The target is a cation transporter from a Chloroflexota bacterium, possibly a single domain of it.

Target sequence: MSSTKSNAVPITFKVMGMSCIDCTPLITDYLSAQPGVLEAAADYEGGKVKVTYQPERTSPEDLARAIIASGTSTDWKHEFNPILEPAS

Starting nanobody, numbered sequentially along the chain: QVQLQESGGGSVQPGGSLTLSCAASGYTDNLFTTGWFRQAPGKENEGVAAINTYYGNPTYADSVKGRFTISRDNAKDTVYLRMNSLKPEDTAIYYCASLVLYRETGDAESYWGQGTQVTVSS

Structure prediction before any mutation:
């Protein structure tokens, strides 16, 4: 079948600017359409976006830029600012 | 490597003002987003304000909107949080954090400061 190596890596961004529950599908739908994204989920109350991705097809840099881009992907602008959580 | 140093914390009376600074040093060309977070006793870490250091688009938590202003001095790699009309519920340790993107490797990393205490009480 596919010979492409599949490494499913999780990453979580703290995303400032998710000020309404309707913002979360905007981010997660945009991310899910990006190359190499297997899953994207938002925790509205925690202000977090969790992405599972394939490192051979995308990168943490591309995902952070995509979060920003998701806020301007429609006529209704949202200012999203992603930051990774500190390691505990 | 990027180092972040917070300053400007302290004690003030309700209605007072403070300005926090977050100075970045090291390999700062790759800074993408810088933000302020706070943690009050017994509460979870809460995002306060953030600014994209490349495009300069700020965001704020609803609880501080209209009272706090985040800004960036491009020449000094320093981000400021101007806090006006301070309330007792603003009492917390304030941390700055930056997201760094590495275009050559595609990696992303965050760096966090040590925190600075802000206390608002009479």
């Amino acid at each position: 079948m596919s010979s492409t190596k599949s490494n499913a890596v999780p990453i979580t961004f703290k995303v400032m600017g998710m000020s309404c529950i309707d913002c979360t599908p905007l981010i997660t739908d945009y991310l899910s359409a990006q190359p190499g994204v297997l899953e994207a989920a938002a925790d509205y109350e925690g202000g977090k976006v969790k992405v599972t991705y394939q490192p051979e097809r995308t990168s943490p840099e591309d995902l952070a830029r995509a979060i920003i881009a998701s806020g301007t992907s429609t006529d209704w602008k949202h200012e999203f600012n992603p930051i990774l959580e500190p390691a505990s | 490597q990027v180092q972040l140093q917070e300053s400007g914390g302290g004690s003030v009376q309700p209605g007072g003002s403070l300005t926090l600074s977050c100075a970045a040093s090291g390999y700062t060309d790759n800074l993408f987003t810088t933000g302020w977070f706070r943690q009050a006793p017994g509460k979870e870490n809460e995002g306060v304000a953030a600014i994209n250091t490349y495009y300069g688009n700020p965001t704020y938590a609803d609880s501080v909107k209209g009272r706090f202003t985040i800004s960036r001095d491009n020449a000094k790699d320093t981000v400021y949080l101007r806090m006006n009309s301070l309330k007792p519920e603003d009492t917390a340790i304030y941390y700055c954090a930056s997201l760094v993107l590495y275009r050559e490797t595609g990696d992303a990393e965050s760096y966090w400061g040590q925190g600075t205490q802000v206390t608002v009480s009479s």

All structures and binding changes described here are computed predictions, with none measured in the lab.

Round 1: What does Tyr102→Lys/Ala108→Asn/Glu109→Tyr/Ser110→Arg do to the nanobody's CDR3?

Result: It is predicted to weaken binding greatly, and the starting design remains the running best. Before the edits, Ala108 rests on the target's Pro60 and Ser110 hydrogen-bonds to the backbone of its Leu84, while Tyr102 and Glu109 only graze the surface. The variant has no reliable modelled position, though larger side chains at the two close contacts may cause crowding.

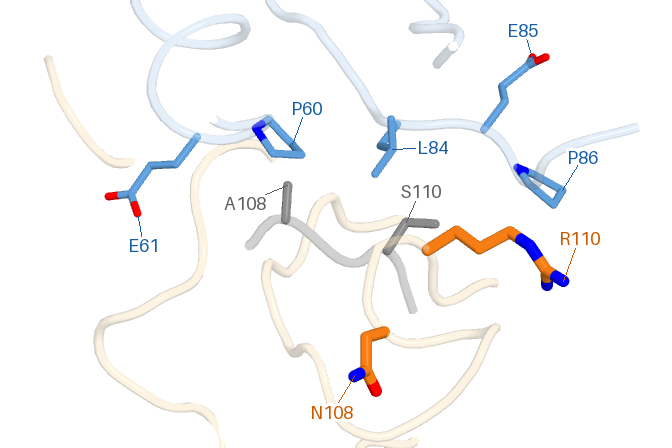
Ser110→Arg and Ala108→Asn near the target's Pro60 and Leu84, with old side chains gray, new ones orange and target residues blue. Dashes in these pictures mark polar contacts in a single prediction; the text follows the consensus of the predictions, so the two can differ.

Round 2: How does the binder fare with Thr33→Pro/Thr34→Ser/Leu101→Pro/Gly106→Phe?

Result: The set is expected to reduce affinity sharply and is dropped. In the running best, CDR1's Thr33 lies against the target's Asn81 and Ile83. In CDR3, Leu101 covers the target's helix at Glu61, Ala64 and Arg65, and Gly106 makes backbone hydrogen bonds to its Ser59 and Glu61. The variant cannot be placed confidently; two prolines and a lost glycine could distort these loops.

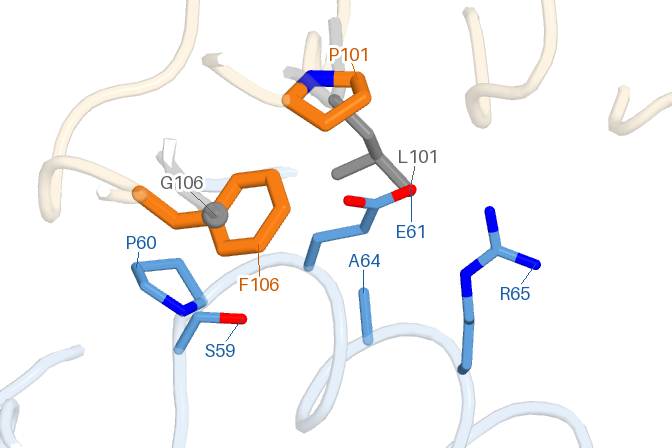
Gly106→Phe and Leu101→Pro beside the target's Ser59, Glu61, Ala64 and Arg65.

Round 3: What comes of Thr33→Val/Asn52→Arg, in CDR1 and CDR2?

Result: The pair is predicted to strengthen binding and becomes the running best. Asn52 hardly reaches the target, whereas Arg52 forms a salt bridge with its Glu79 and hydrogen bonds to its Asn81 and the backbone of its Phe80. Val33 keeps threonine's packing on the target's Asn81 and Ile83. Arginine's reach and charge probably outweigh losses nearby, including the bond from the binder's Asn57 to Glu79, although neither edit is tested alone.

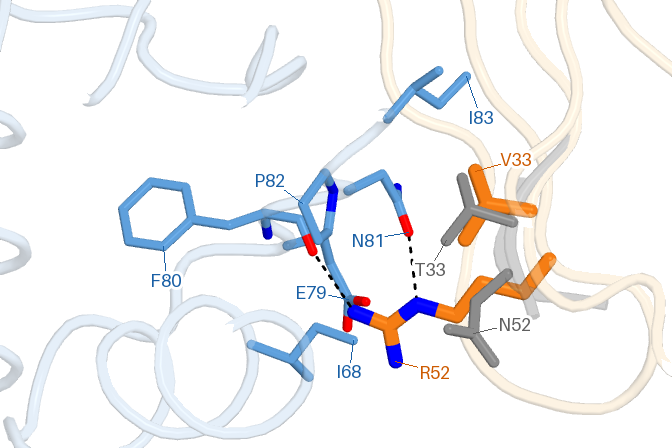
Thr33→Val and Asn52→Arg with the target's Glu79, Phe80, Asn81 and Ile83.

Round 4: Where does Thr34→Tyr/Leu99→Ser/Leu101→Lys/Arg103→Lys lead?

Result: The calculation strongly disfavors it, so the running best stands. The binder's Leu99 normally sits on the target's Pro82, Ile83 and Leu84, a nonpolar stretch of strand that serine would cover poorly. Lys101 would bring another positive charge toward the target's Arg65, already near the binder's Arg103. Both explanations are tentative, since no dependable complex emerges.

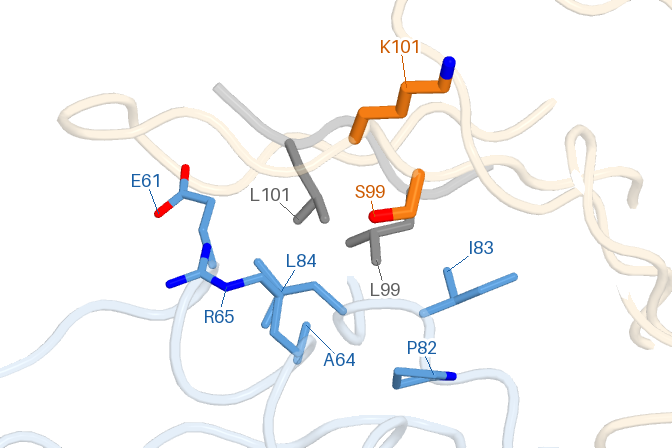
Leu99→Ser and Leu101→Lys near the target's Glu61, Arg65, Pro82, Ile83 and Leu84.

Round 5: What is the effect of Gly35→Trp/Ala50→Tyr/Arg103→Asn?

Result: This variant is predicted to bind much worse and is set aside. The binder's Gly35 just brushes the target's Ile83, and Ala50 in CDR2 fits against its Met16 and Asn81. Aromatic rings may not fit where such small residues sit. The binding arrangement is too uncertain to confirm that or to show what Asn103 does.

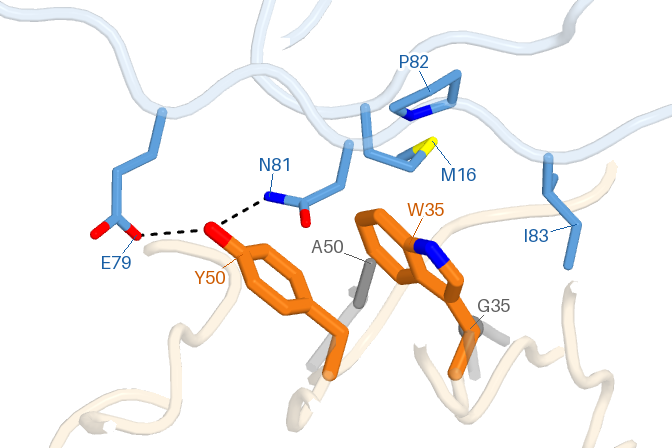
Ala50→Tyr and Gly35→Trp next to the target's Met16, Asn81 and Ile83.

Round 6: How does Ala50→Tyr/Ala97→Trp/Ala108→Ile turn out?

Result: It is expected to hurt badly, and none of it is kept. All three alanines already touch the target: Ala50 at Met16 and Asn81, Ala97 at Ile83, and Ala108 at Pro60. Enlarging them could push the partners apart. With no trustworthy placement for the variant, the loss cannot be assigned to one edit.

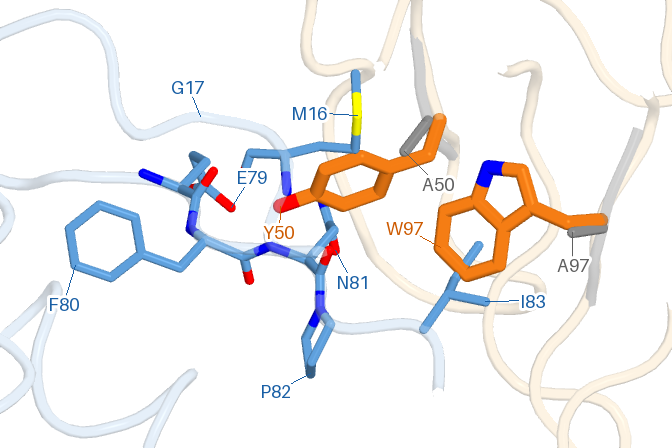
Ala50→Tyr and Ala97→Trp, with the variant laid onto the earlier design's pose, near the target's Met16, Asn81 and Ile83.

Round 7: What happens with Arg52→Glu/Asn57→Lys/Leu99→Met/Gly106→Thr?

Result: Binding is predicted to weaken, leaving the running best unchanged. Glu52 gives up arginine's bonds to the target's Glu79, Phe80 and Asn81, and its negative charge is a poor match for Glu79. Thr106 touches the target's Ser59 but loses glycine's backbone hydrogen bonds. Lys57 gains contact with the target's Glu79 and Asn81, and Met99 extends to its Phe13, apparently without making up the difference.

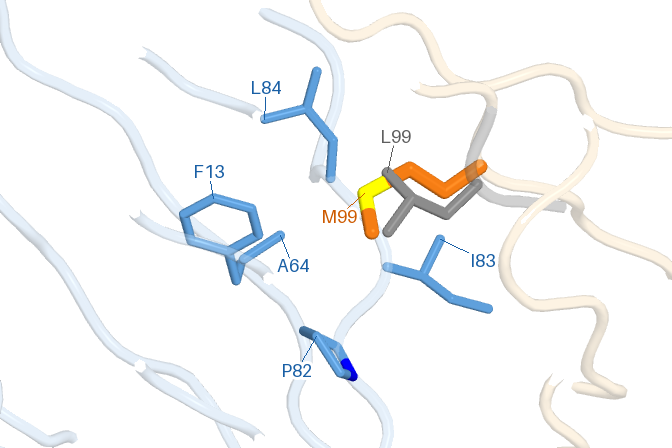
Leu99→Met among the target's Phe13, Pro82, Ile83 and Leu84.

Round 8: What does the calculation make of Val33→Phe/Arg52→Gln?

Result: The pair is disfavored and is not carried forward. Neutral, shorter Gln52 only skims the target's Glu79 and Asn81, again pointing to the value of arginine's bonds. Phe33 adds contact with the target's Pro82, but the binder's Ala97 and Leu99 come away from the target's Ile83, so the ring may displace its neighbors.

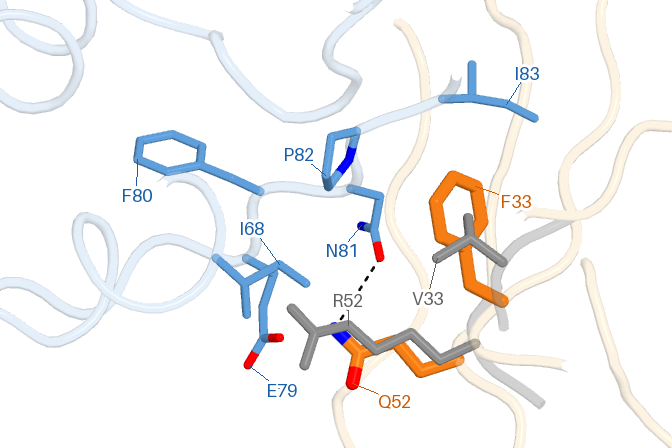
Val33→Phe and Arg52→Gln facing the target's Glu79, Asn81, Pro82 and Ile83.

Round 9: How does Tyr54→Arg/Pro58→Ala/Val100→Asn/Asp107→Ser play out across CDR2 and CDR3?

Result: It is expected to enhance affinity, and all four edits enter the running best. Their own contacts do not explain why: the first three positions have no stable target contact before or after, and position 107 stays marginal. Elsewhere, the binder's Arg103 gains a salt bridge with the target's Glu61, and its Asn57 regains a hydrogen bond to the target's Glu79. Removing Asp107's negative charge near Glu61 may contribute.

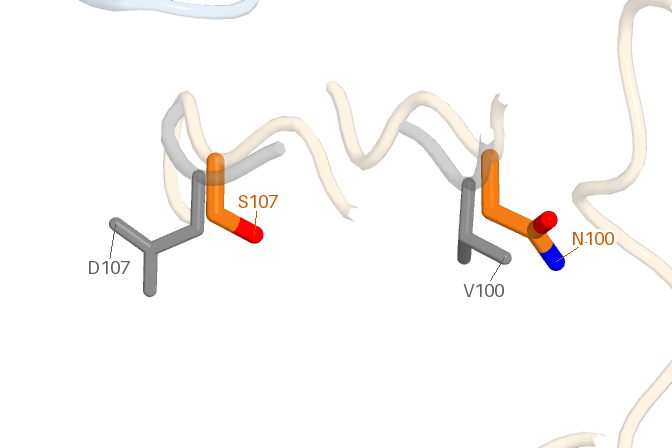
Asp107→Ser and Val100→Asn, with no target residue close enough to be drawn.

Round 10: What follows from Thr59→Ala/Leu99→Tyr/Ser110→Lys?

Result: A large drop in affinity is predicted, and the edits are discarded. Alanine lacks the hydroxyl with which CDR2's Thr59 can bond to the target's Asn81. Tyr99 and Lys110 put longer side chains where leucine and serine already meet the target's Leu84. Crowding there is plausible, but the modelled complex is too uncertain to show it.

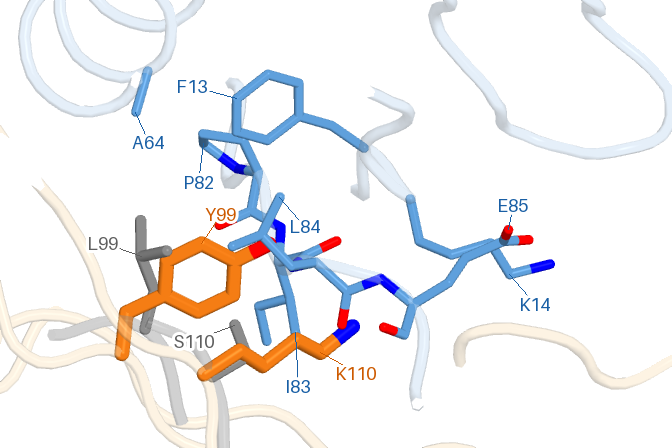
Leu99→Tyr and Ser110→Lys, with the variant laid onto the earlier design's pose, near the target's Pro82, Ile83 and Leu84.

Round 11: What does Tyr102→His/Gly106→Arg bring to CDR3?

Result: Predicted binding is about the same, so the running best stays. Arg106 keeps the backbone hydrogen bond to the target's Ser59 and adds a salt bridge with its Asp62. However, the target's Glu61 loses both its backbone bond to position 106 and its salt bridge with the binder's Arg103, which may cancel the gain. His102, like tyrosine, makes only slight contact.

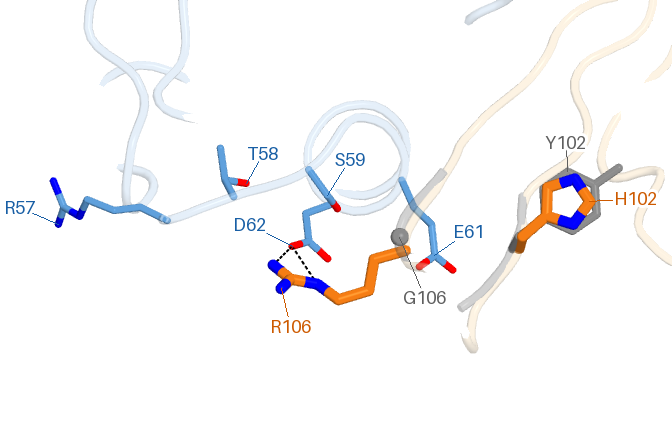
Tyr102→His and Gly106→Arg by the target's Ser59, Glu61 and Asp62.

Round 12: How does the binder respond to Val33→Pro/Leu101→Arg/Gly106→Ala/Ser107→Gly?

Result: It is predicted to bind far worse, and the set is rejected. Arg101 forms a salt bridge with the target's Glu61, but trades leucine's packing for a like charge beside the target's Arg65. Ala106 and Gly107 make no lasting contact. Although Pro33 adds the target's Pro82 and Ile83 to its contacts, the binder's Leu99 loses both, suggesting that CDR3 has loosened.

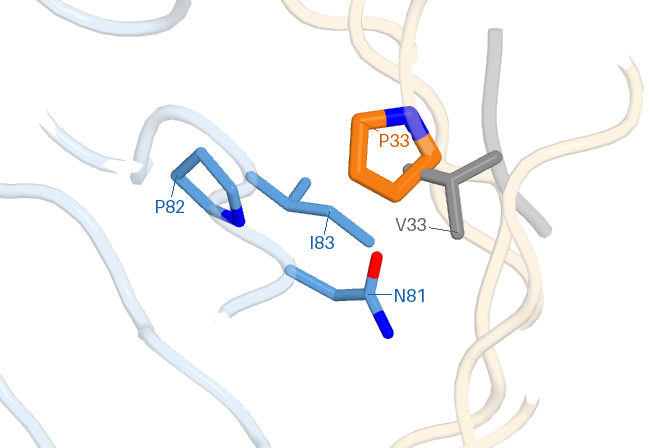
Val33→Pro against the target's Asn81, Pro82 and Ile83.

Round 13: What is the outcome of Phe32→Glu/Ser98→Asn/Gly106→Lys?

Result: The calculation favors this set, which becomes the running best. In CDR1, Glu32 exchanges phenylalanine's packing on the target's Ile68 for a salt bridge with its Arg65. Lys106 pairs with the target's Asp62 and keeps the backbone bond to its Ser59; unlike in round 11, the binder's Arg103 stays paired with the target's Glu61. Asn98 remains peripheral. Matching charges along this helix likely helps, though no edit is isolated.

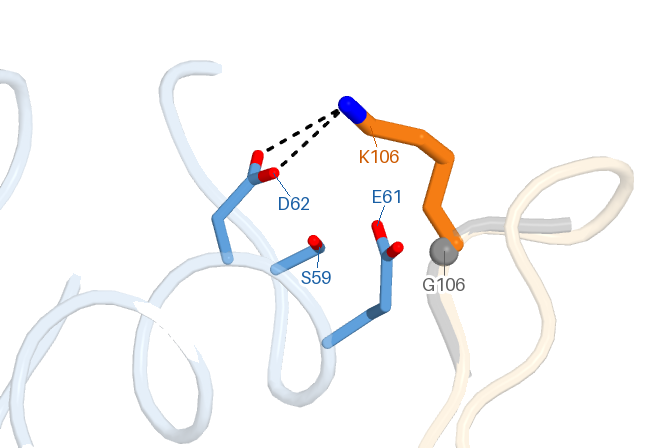
Gly106→Lys alongside the target's Ser59, Glu61 and Asp62.

Round 14: Where does Asn57→Arg/Tyr102→His/Arg103→Asn/Ser110→Phe leave the design?

Result: Affinity is expected to fall steeply, so these edits go no further. Arg57 gains a salt bridge with the target's Glu79, but Asn103 loses the one to its Glu61, and the binder's Glu32 parts from the target's Arg65. Phe110 lies on the target's Ile83 and Leu84 without serine's hydrogen bond, while His102 changes little. The lost polar contacts probably dominate.

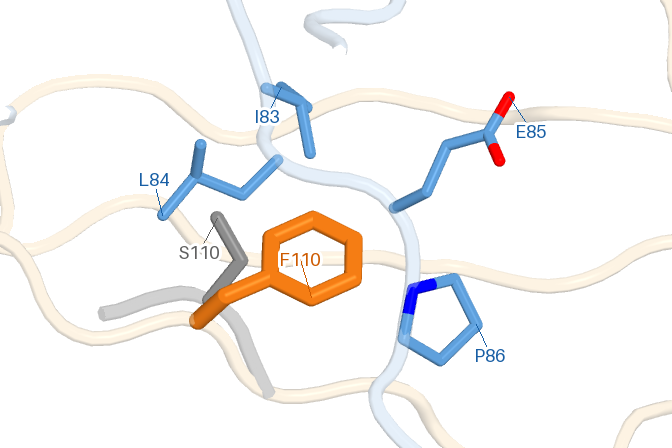
Ser110→Phe beside the target's Ile83, Leu84 and Glu85.

Round 15: What about Thr59→Ile/Asn98→Asp?

Result: The pair is expected to make little difference and is not adopted. The binder's Ile59 gives up threonine's hydrogen bond to the target's Asn81 but gains nonpolar contact with its Met16, perhaps an even trade. Asp98 only grazes the target's Ile83, as asparagine does.

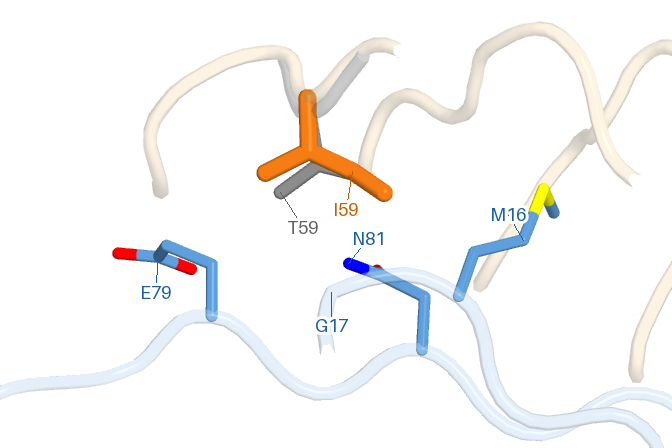
Thr59→Ile near the target's Met16, Glu79 and Asn81.

Round 16: How does Val33→Asp/Tyr102→Ser/Ser110→Val compare with the running best?

Result: It is strongly disfavored by the calculation and is dropped. Asp33 hydrogen-bonds to the target's Asn81 as the binder's Arg52 loses its own bond there. Position 33, Leu99 and Trp112 of the binder all lose packing on the target's Ile83, suggesting that a charge suits this nonpolar spot poorly. Val110 touches Ile83 but forfeits the hydrogen bond to the target's Leu84, and Ser102 stays marginal.

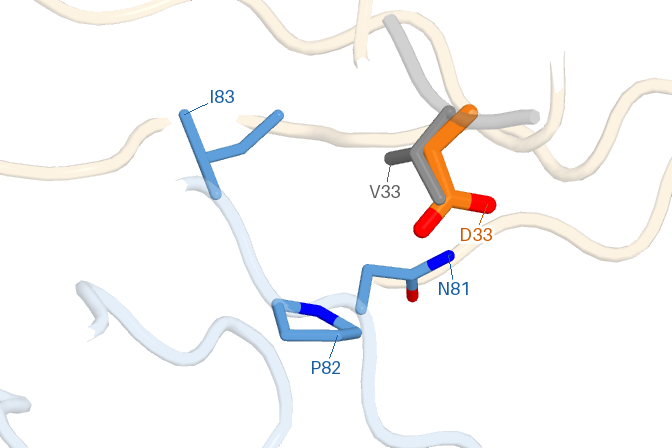
Val33→Asp next to the target's Asn81, Pro82 and Ile83.

The best design overall comes from round 13 and also carries the edits of rounds 3 and 9. It is predicted to bind far better than the starting nanobody, with a confidently modelled interface.

Final sequence: QVQLQESGGGSVQPGGSLTLSCAASGYTDNLEVTGWFRQAPGKENEGVAAIRTRYGNATYADSVKGRFTISRDNAKDTVYLRMNSLKPEDTAIYYCANLNLYRETKSAESYWGQGTQVTVSS

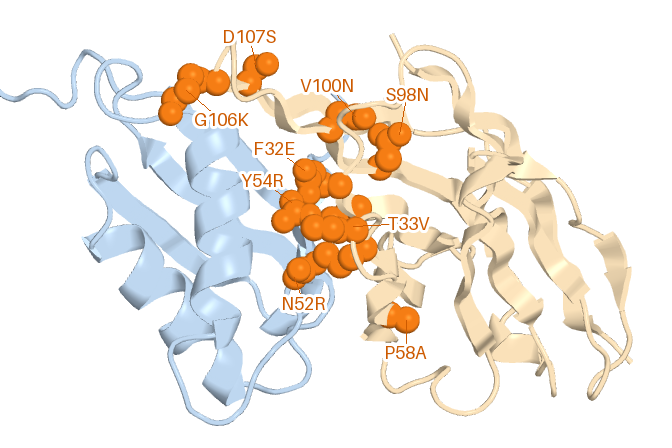
The whole final complex, with the target pale blue, the binder pale orange and side chains that differ from the start as orange spheres.

What does this target want from a binder? The predictions favor compact nonpolar side chains around its Pro82 and Ile83, supplied by the binder's Val33, Ala97 and Leu99 and flanked by framework Phe37 and Trp112. At the target's Glu79 to Asn81, they favor a long, positive hydrogen-bond donor, Arg52, with Asn57 alongside and either threonine or isoleucine at binder position 59. Along the target's helix, they favor Leu101 for packing and complementary charges around it: the binder's Glu32, Arg103 and Lys106 opposite the target's Arg65, Glu61 and Asp62, respectively.

The predictions also favor keeping the binder's Ala50 and Ala108 small and preserving Ser110's hydrogen bond to the target's Leu84 backbone. The disfavored variants suggest avoiding bulky rings at binder positions 35, 50 and 97, a negative charge at 33 or 52, a positive charge at 101, and proline at 33 or 101. Since every round combines edits, these preferences are inferences rather than proven effects of single residues.